The target is the small ribosomal subunit protein bS6 from Chloroflexota. Its binding site is the face and exposed edge of a β-sheet, together with a neighbouring loop and part of a helix.

Target sequence: MHKYELVCIIHPDLDEVAFNDSVEKIQGWIKELNGEVEKTDVWGRRRLAYPIKKQREGQYVLFTTSLPPTSVVGLEQNLRFLEPLMRHMITAVD

Starting minibinder, 63 residues: QKYGIYFTPLTEEDKEYLKPKIPEIEREVSKVKSPRDRARLRNLMYLFGVEEGIKFFNALKNQ

Backbone model:
């Protein structure tokens, strides 16, 4: 088990319900991969420094999580199937 | 991946936006001592822009 930070930019046009559904899917994938979600920080809507998928804004969320290192590739693959997820970054903390 | 960093691959459009910013990005990165934190900061600035990348980096560091 290693500690990871996952930063996500989610499509700005999702309403609160659809945004929360996306967050819950990510949390579920972490748990399915034998991980734990220690903290979820919604940083809110922010302007992007440059366009991503033709959007100039995004909804930012940080997940602080623990995962087996062997599970990170699986999480990466799952994140690519989440249509509203415009960008992600997974960083080992420790 | 180096230092355990995985991220959305940058498109060619992303790289064009970043190209003129690279000197500024590397200048900011050079202020950080840890090679791992340099990699974290660099990628945050690539993904979020220089200013927002620095804000995220500082916020994560204070947690």

All structures and outcomes here are computed predictions, with no measured affinity behind them.

In the starting model, a short binder strand pairs with the target's edge strand at Ile90 and Ala92. The binder's first helix lies against the target loop carrying Tyr50, its second crosses the sheet over Met89, and its third reaches Trp43 and Tyr60. Each mutant makes one change to the binder and is compared with the reference, meaning the best design so far.

Once aspartate is put in place of Tyr3, the predicted interaction stays as in the starting design. The tyrosine, in the loop before the binder's strand, only grazes target Ala92, and the aspartate finds no lasting partner. There seems to be little to lose here, and Tyr3 stays.

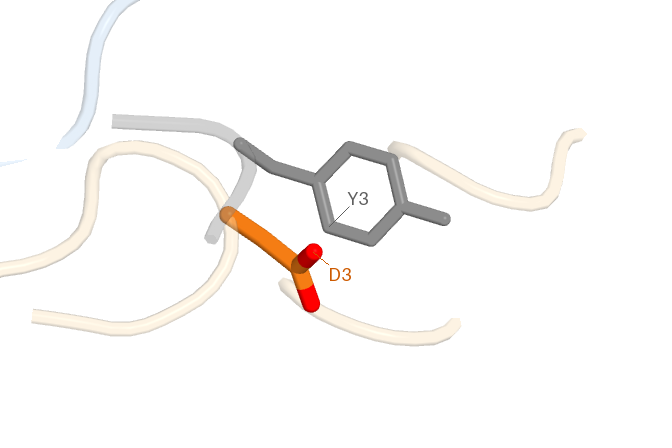
Aspartate (orange) in place of binder Tyr3 (gray), with no target residue, otherwise shown in blue, near enough to draw. Throughout, dashed lines are the polar contacts of just the one model drawn; a bond that most other predictions lack is treated as absent in the text.

In this binder, valine in place of Ile5 does not alter predicted binding. Either β-branched side chain rests on target Met89 from the binder's strand. Binder Asn43 loses its contact with that methionine at no evident cost, and the reference is unchanged.

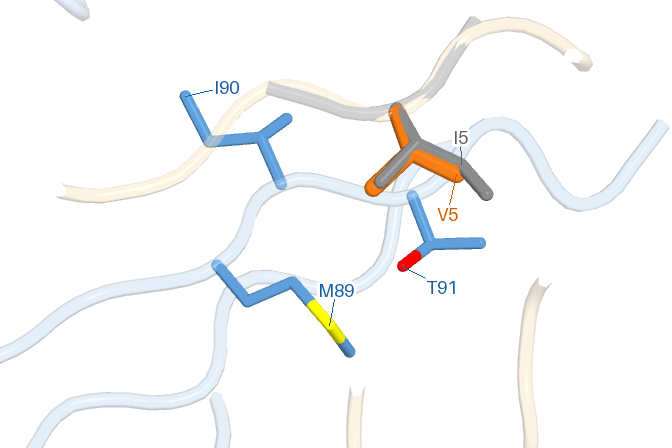
Valine in place of binder Ile5, with target Met89, Ile90 and Thr91.

Glutamate in place of Gly4, when introduced into the reference, leaves modelled binding where it was. The glycine makes a main-chain hydrogen bond with target Ala92, whereas the glutamate only brushes Ile90, Thr91 and Ala92. This end of the strand pairing can apparently loosen without penalty. Gly4 is retained.

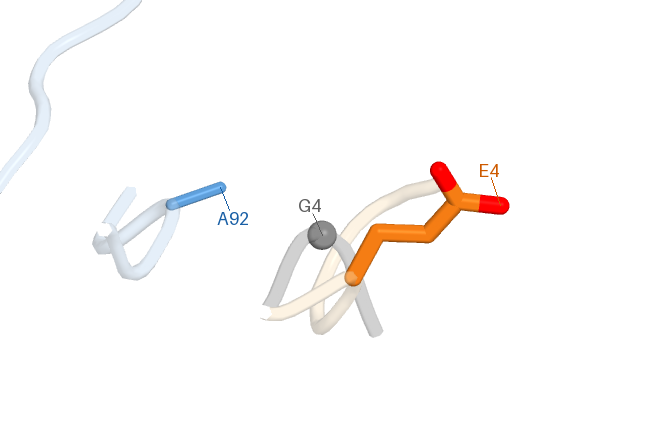
Glutamate in place of binder Gly4, beside target Ala92.

With valine in place of Tyr3, the computed interaction is preserved. Like aspartate, valine gives up the glancing contact with target Ala92. The salt bridge from binder Glu52 to target Arg46 also disappears, which suggests that this pair contributes little. The change is not kept.

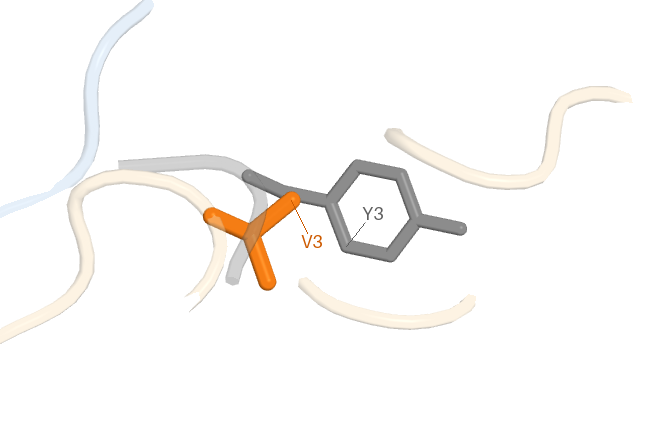
Valine in place of binder Tyr3, with no target residue close enough to show.

Glutamate in place of Leu47 reduces predicted binding. The leucine projects from the second helix onto target Arg87 and Met89, and the mutant can no longer be placed on the target with confidence. One might expect an acid to pair with the arginine, but the spot probably needs a nonpolar group against the methionine and the arginine's aliphatic stem. Leu47 stays.

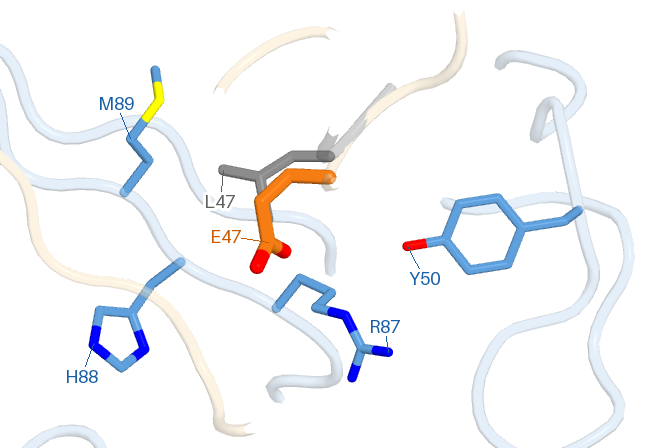
Glutamate in place of binder Leu47, with target Tyr50, Arg87, His88 and Met89.

Putting glutamine in place of Thr8 leaves expected binding level with the reference. The threonine, just past the binder's strand, lies against target Arg87 and hydrogen-bonds to both the backbone and the side chain of His88. Glutamine merely leans on His88, while binder Leu18 picks up target Tyr50. Those hydrogen bonds seem either dispensable or compensated, and the reference stands.

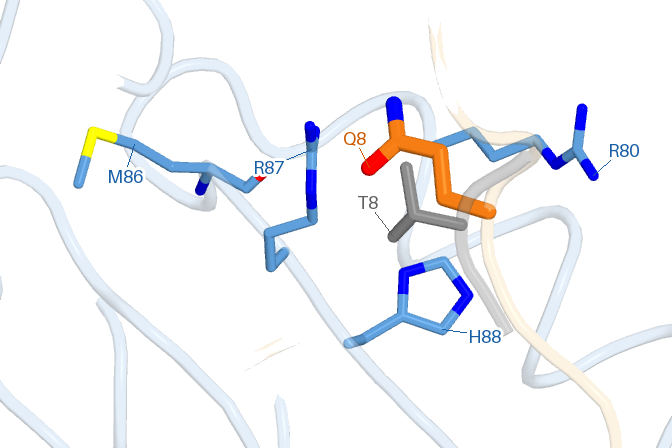
Glutamine in place of binder Thr8, with target Arg80, Met86, Arg87 and His88.

Once phenylalanine stands in place of Gly49, the modelled interaction is undermined. The glycine sits in the turn between the second and third helices, just within reach of target Ala49, and the mutant has no reliable docked arrangement. The ring may lack room, or the turn may need backbone angles that glycine adopts most easily. The change is dropped.

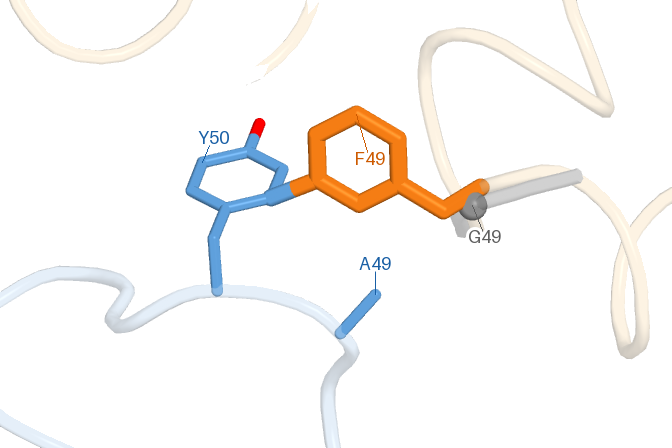
Phenylalanine in place of binder Gly49, near target Ala49 and Tyr50.

In this binder, isoleucine in place of Phe56 boosts predicted binding. From the third helix, the phenylalanine contacts target Trp43 and Tyr60; isoleucine keeps Trp43 and trades Tyr60 for Val7. Elsewhere, binder Phe48 gains target Met89, the backbone of binder Leu47 hydrogen-bonds to target Arg87, and binder Pro9 meets target Arg80. The smaller side chain plausibly lets the helices settle more closely on the sheet. This mutant becomes the reference.

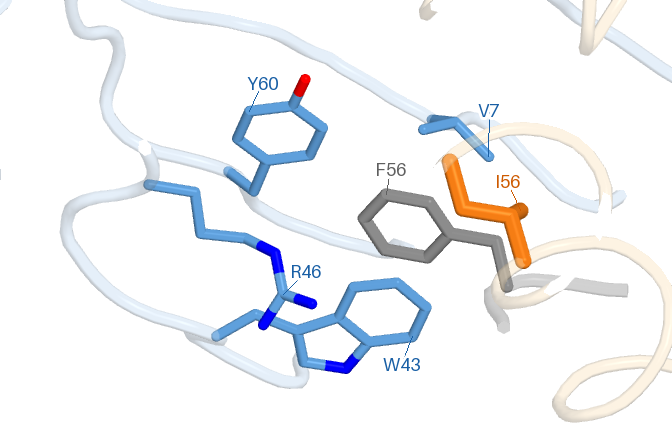
Isoleucine in place of binder Phe56, with target Val7, Trp43, Arg46 and Tyr60.

Arginine in place of Leu44, added to this new reference, shifts computed binding sharply for the worse. The leucine, on the second helix, covers target Met89, and with arginine no dependable complex emerges. Burying a long, charged side chain in the hydrophobic middle of the interface is the likely problem. Leu44 is retained.

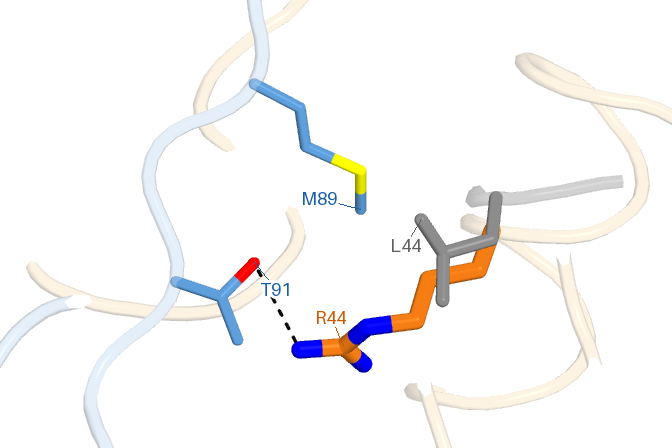
Arginine in place of binder Leu44, with target Met89 and Thr91.

With valine in place of Gly49, the predicted interaction is weakened. In the current reference the glycine skims target Ala49 and Tyr50, and the mutant's position on the target is uncertain. Since valine is much smaller than phenylalanine and still does harm, the turn probably depends on glycine's flexibility or its lack of a side chain. Gly49 stays.

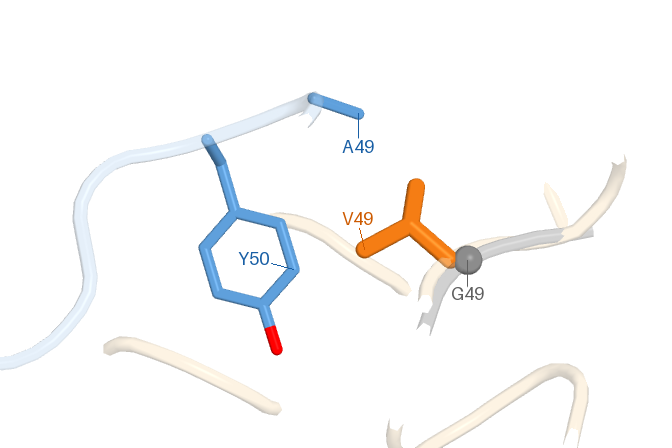
Valine in place of binder Gly49, near target Ala49 and Tyr50.

Leucine in place of Phe48 lowers the binder's expected affinity. At the end of the second helix, the ring spans target Val7, Ile9, Tyr60 and Met89, of which leucine reaches only Ile9 and Tyr60. Binder Leu47 also loses its hydrogen bond to target Arg87, and binder Ile56 comes off target Val7. The patch appears to need the breadth of a ring as well as its hydrophobicity, and Phe48 is kept.

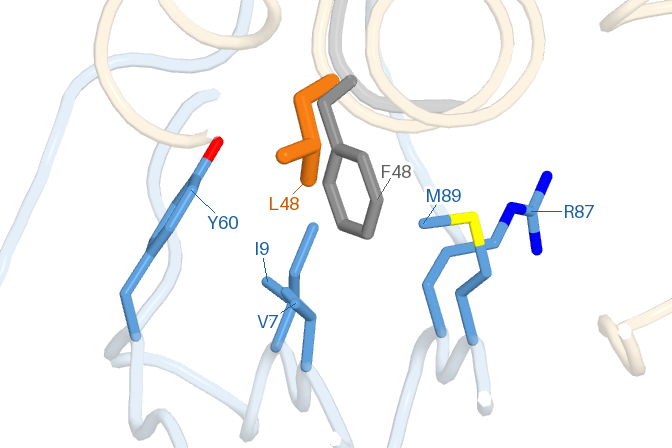
Leucine in place of binder Phe48, with target Val7, Ile9, Tyr60, Arg87 and Met89.

Glutamine in place of Phe7, when set into the reference, leaves predicted binding where it was. Both residues touch target Met89 from the loop after the strand, so here a ring seems optional. Binder Leu60 slips off target Leu62 without apparent consequence. The change is not carried forward.

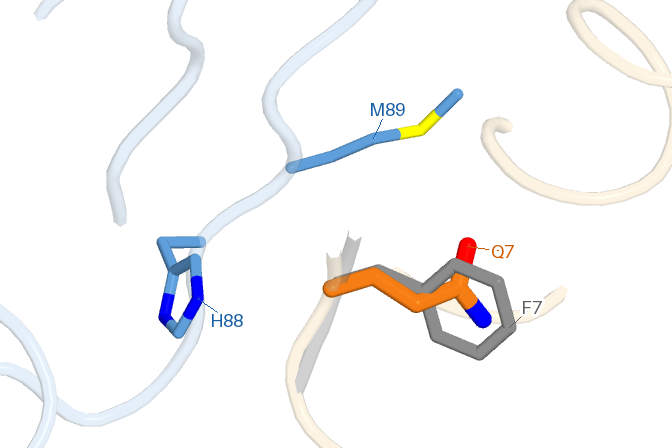
Glutamine in place of binder Phe7, beside target His88 and Met89.

Once methionine is in place of Leu60, the modelled interaction is much the same. Near the end of the third helix, leucine lies on target Glu5 and Leu62, while methionine keeps Glu5 and reaches Thr91 instead. It looks like an even exchange of packing, and Leu60 stays.

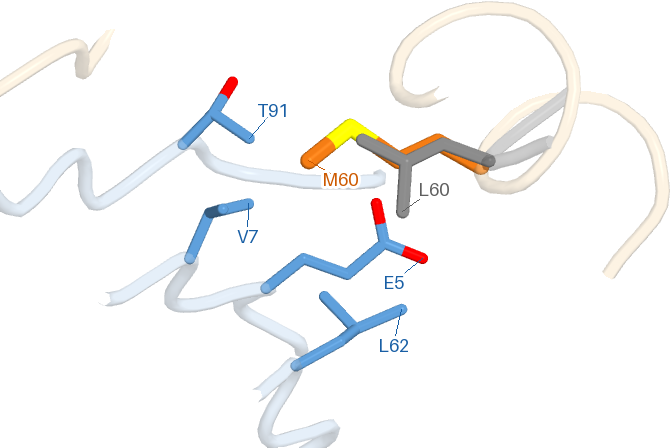
Methionine in place of binder Leu60, with target Glu5, Val7, Leu62 and Thr91.

In this binder, leucine in place of Gly4 makes no real difference to computed binding. The main-chain hydrogen bond to target Ala92 survives, and binder Phe48 adds a contact with target Arg87. Taken with the glutamate mutant, this suggests that the side chain at this strand position matters little. The reference keeps its glycine.

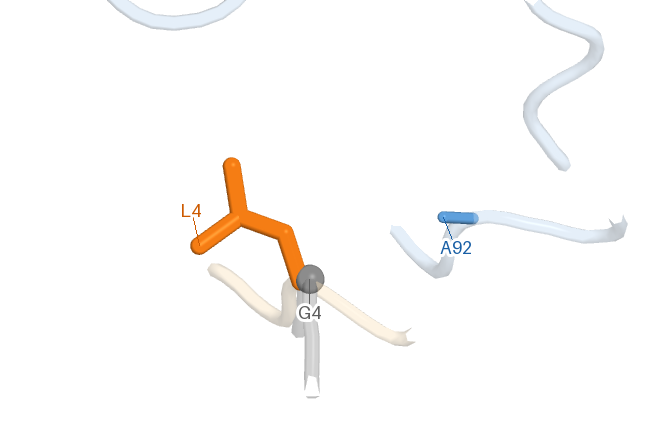
Leucine in place of binder Gly4, beside target Ala92.

Introducing leucine in place of Ile5 leaves expected binding unmoved. The side chain shifts from target Met89 to Thr91, and binder Arg40 loses its own contact with that threonine. All three aliphatic residues seen at this position seem to serve about equally, and Ile5 remains.

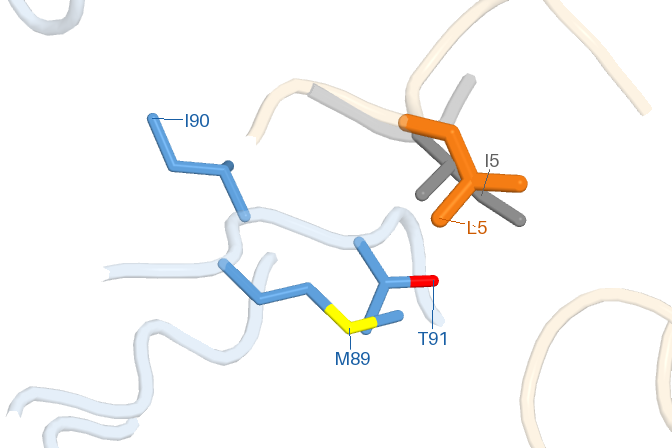
Leucine in place of binder Ile5, with target Met89, Ile90 and Thr91.

With valine in place of Leu18, the predicted interaction is strengthened. Both side chains sit against target Tyr50 from the first helix, and the only new contact is between binder Phe48 and target Arg87. That contact also appeared with leucine at binder position 4 and brought no benefit, so the contacts do not really explain the gain. Val18 joins Ile56 in the reference.

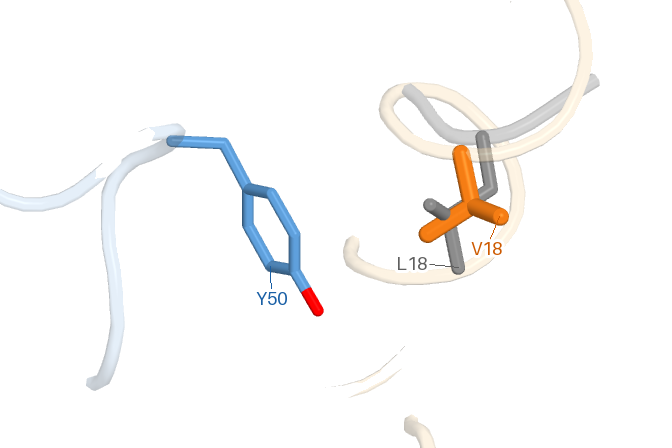
Valine in place of binder Leu18, beside target Tyr50.

Lysine in place of Arg40 greatly boosts modelled binding. On the second helix, either residue forms a salt bridge with target Glu5 and lies against Thr91. The differences are elsewhere: binder Gln63 gains a hydrogen bond to target Glu5, binder Lys55 is no longer close to the like charge of target Arg46, and binder Ala59 leaves target Trp43. Lysine's smaller charged group may allow the third helix to sit with less repulsion, though that is an indirect explanation for so large an effect. Lys40 is carried forward.

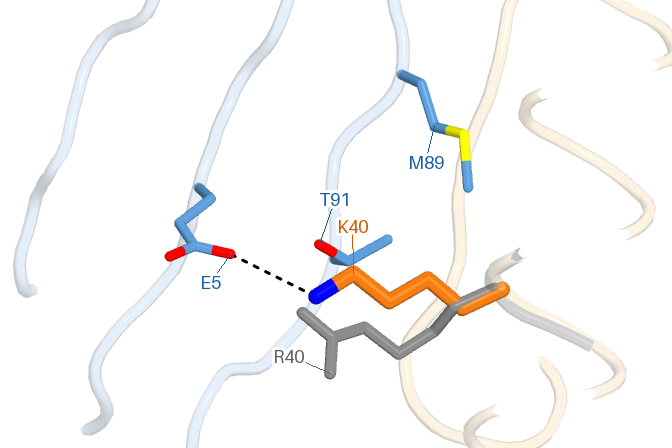
Lysine in place of binder Arg40, with target Glu5, Met89 and Thr91.

Tyrosine in place of Leu47, when built into the reference, shifts predicted binding unfavorably. It keeps the leucine's packing against target Arg87 and Met89, along with the backbone hydrogen bond to Arg87. However, binder Thr8 loses its hold on target Arg87 and the His88 backbone, and binder Lys55 again approaches target Arg46, while binder Ala59 regains target Trp43. The larger ring may disturb how the binder seats, although the Thr8 contacts were lost earlier without cost. Leu47 stays.

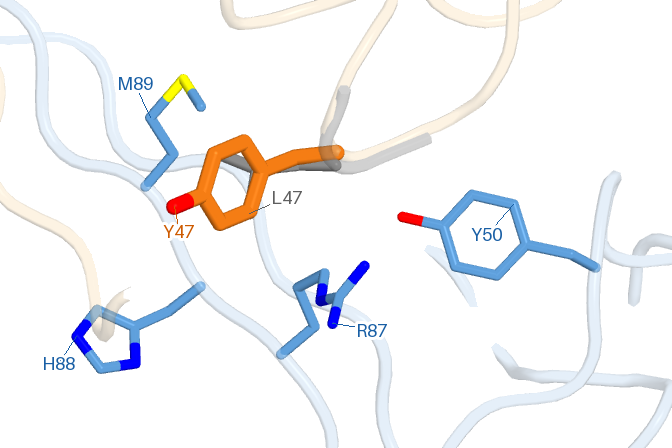
Tyrosine in place of binder Leu47, with target Tyr50, Arg87, His88 and Met89.

Once methionine is put in place of Glu52, the computed interaction is stronger. The glutamate, early in the third helix, forms a salt bridge with target Arg46, whereas methionine nestles among Trp43, Arg46 and Tyr60. Binder Lys55 and Ala59 now also touch target Trp43, and binder Ile56 reaches target Tyr60. Nonpolar packing on this aromatic patch seems to outweigh both the salt bridge and the contacts of binder Thr8 with target Arg87 and His88, which are again lost. The mutant becomes the reference.

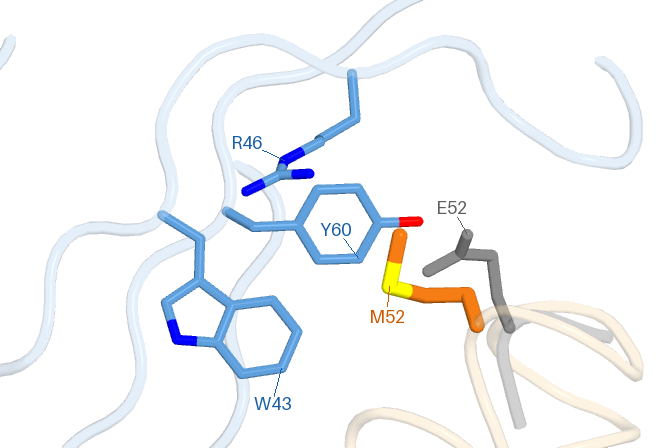
Methionine in place of binder Glu52, with target Trp43, Arg46 and Tyr60.

The best design overall therefore carries Val18, Lys40, Met52 and Ile56. It is predicted to bind far better than the starting design, and its interface is modelled with confidence.

Final sequence: QKYGIYFTPLTEEDKEYVKPKIPEIEREVSKVKSPRDRAKLRNLMYLFGVEMGIKIFNALKNQ

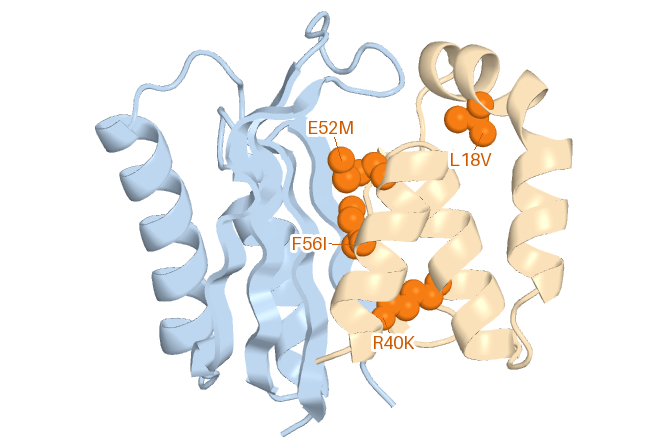
The whole final complex, with the target in pale blue, the binder in pale orange and the side chains that differ from the start as orange spheres.

The predictions favor a binder with a closely fitted hydrophobic centre over target Met89 and its neighbours on the sheet. On the binder, that means leucines at 44 and 47 and a broad ring at 48, followed by glycine in the turn at 49. Against target Trp43 and Tyr60, they prefer nonpolar, nonaromatic side chains, methionine at binder position 52 and isoleucine at 56. Lysine is much preferred to arginine at binder position 40, opposite target Glu5, and valine to leucine at 18, where it shares target Tyr50 with binder Asp14 and Tyr17.

The binder's strand pairs with target Ile90 and Ala92 through its backbone, and positions 3, 4, 5, 7 and 8 in and around it tolerate the changes tried, as does position 60. What the predictions advise against lies in the binder's second helix and the turn after it: arginine at 44, an acid or a bulky ring at 47, a smaller side chain at 48, and giving up the glycine at 49.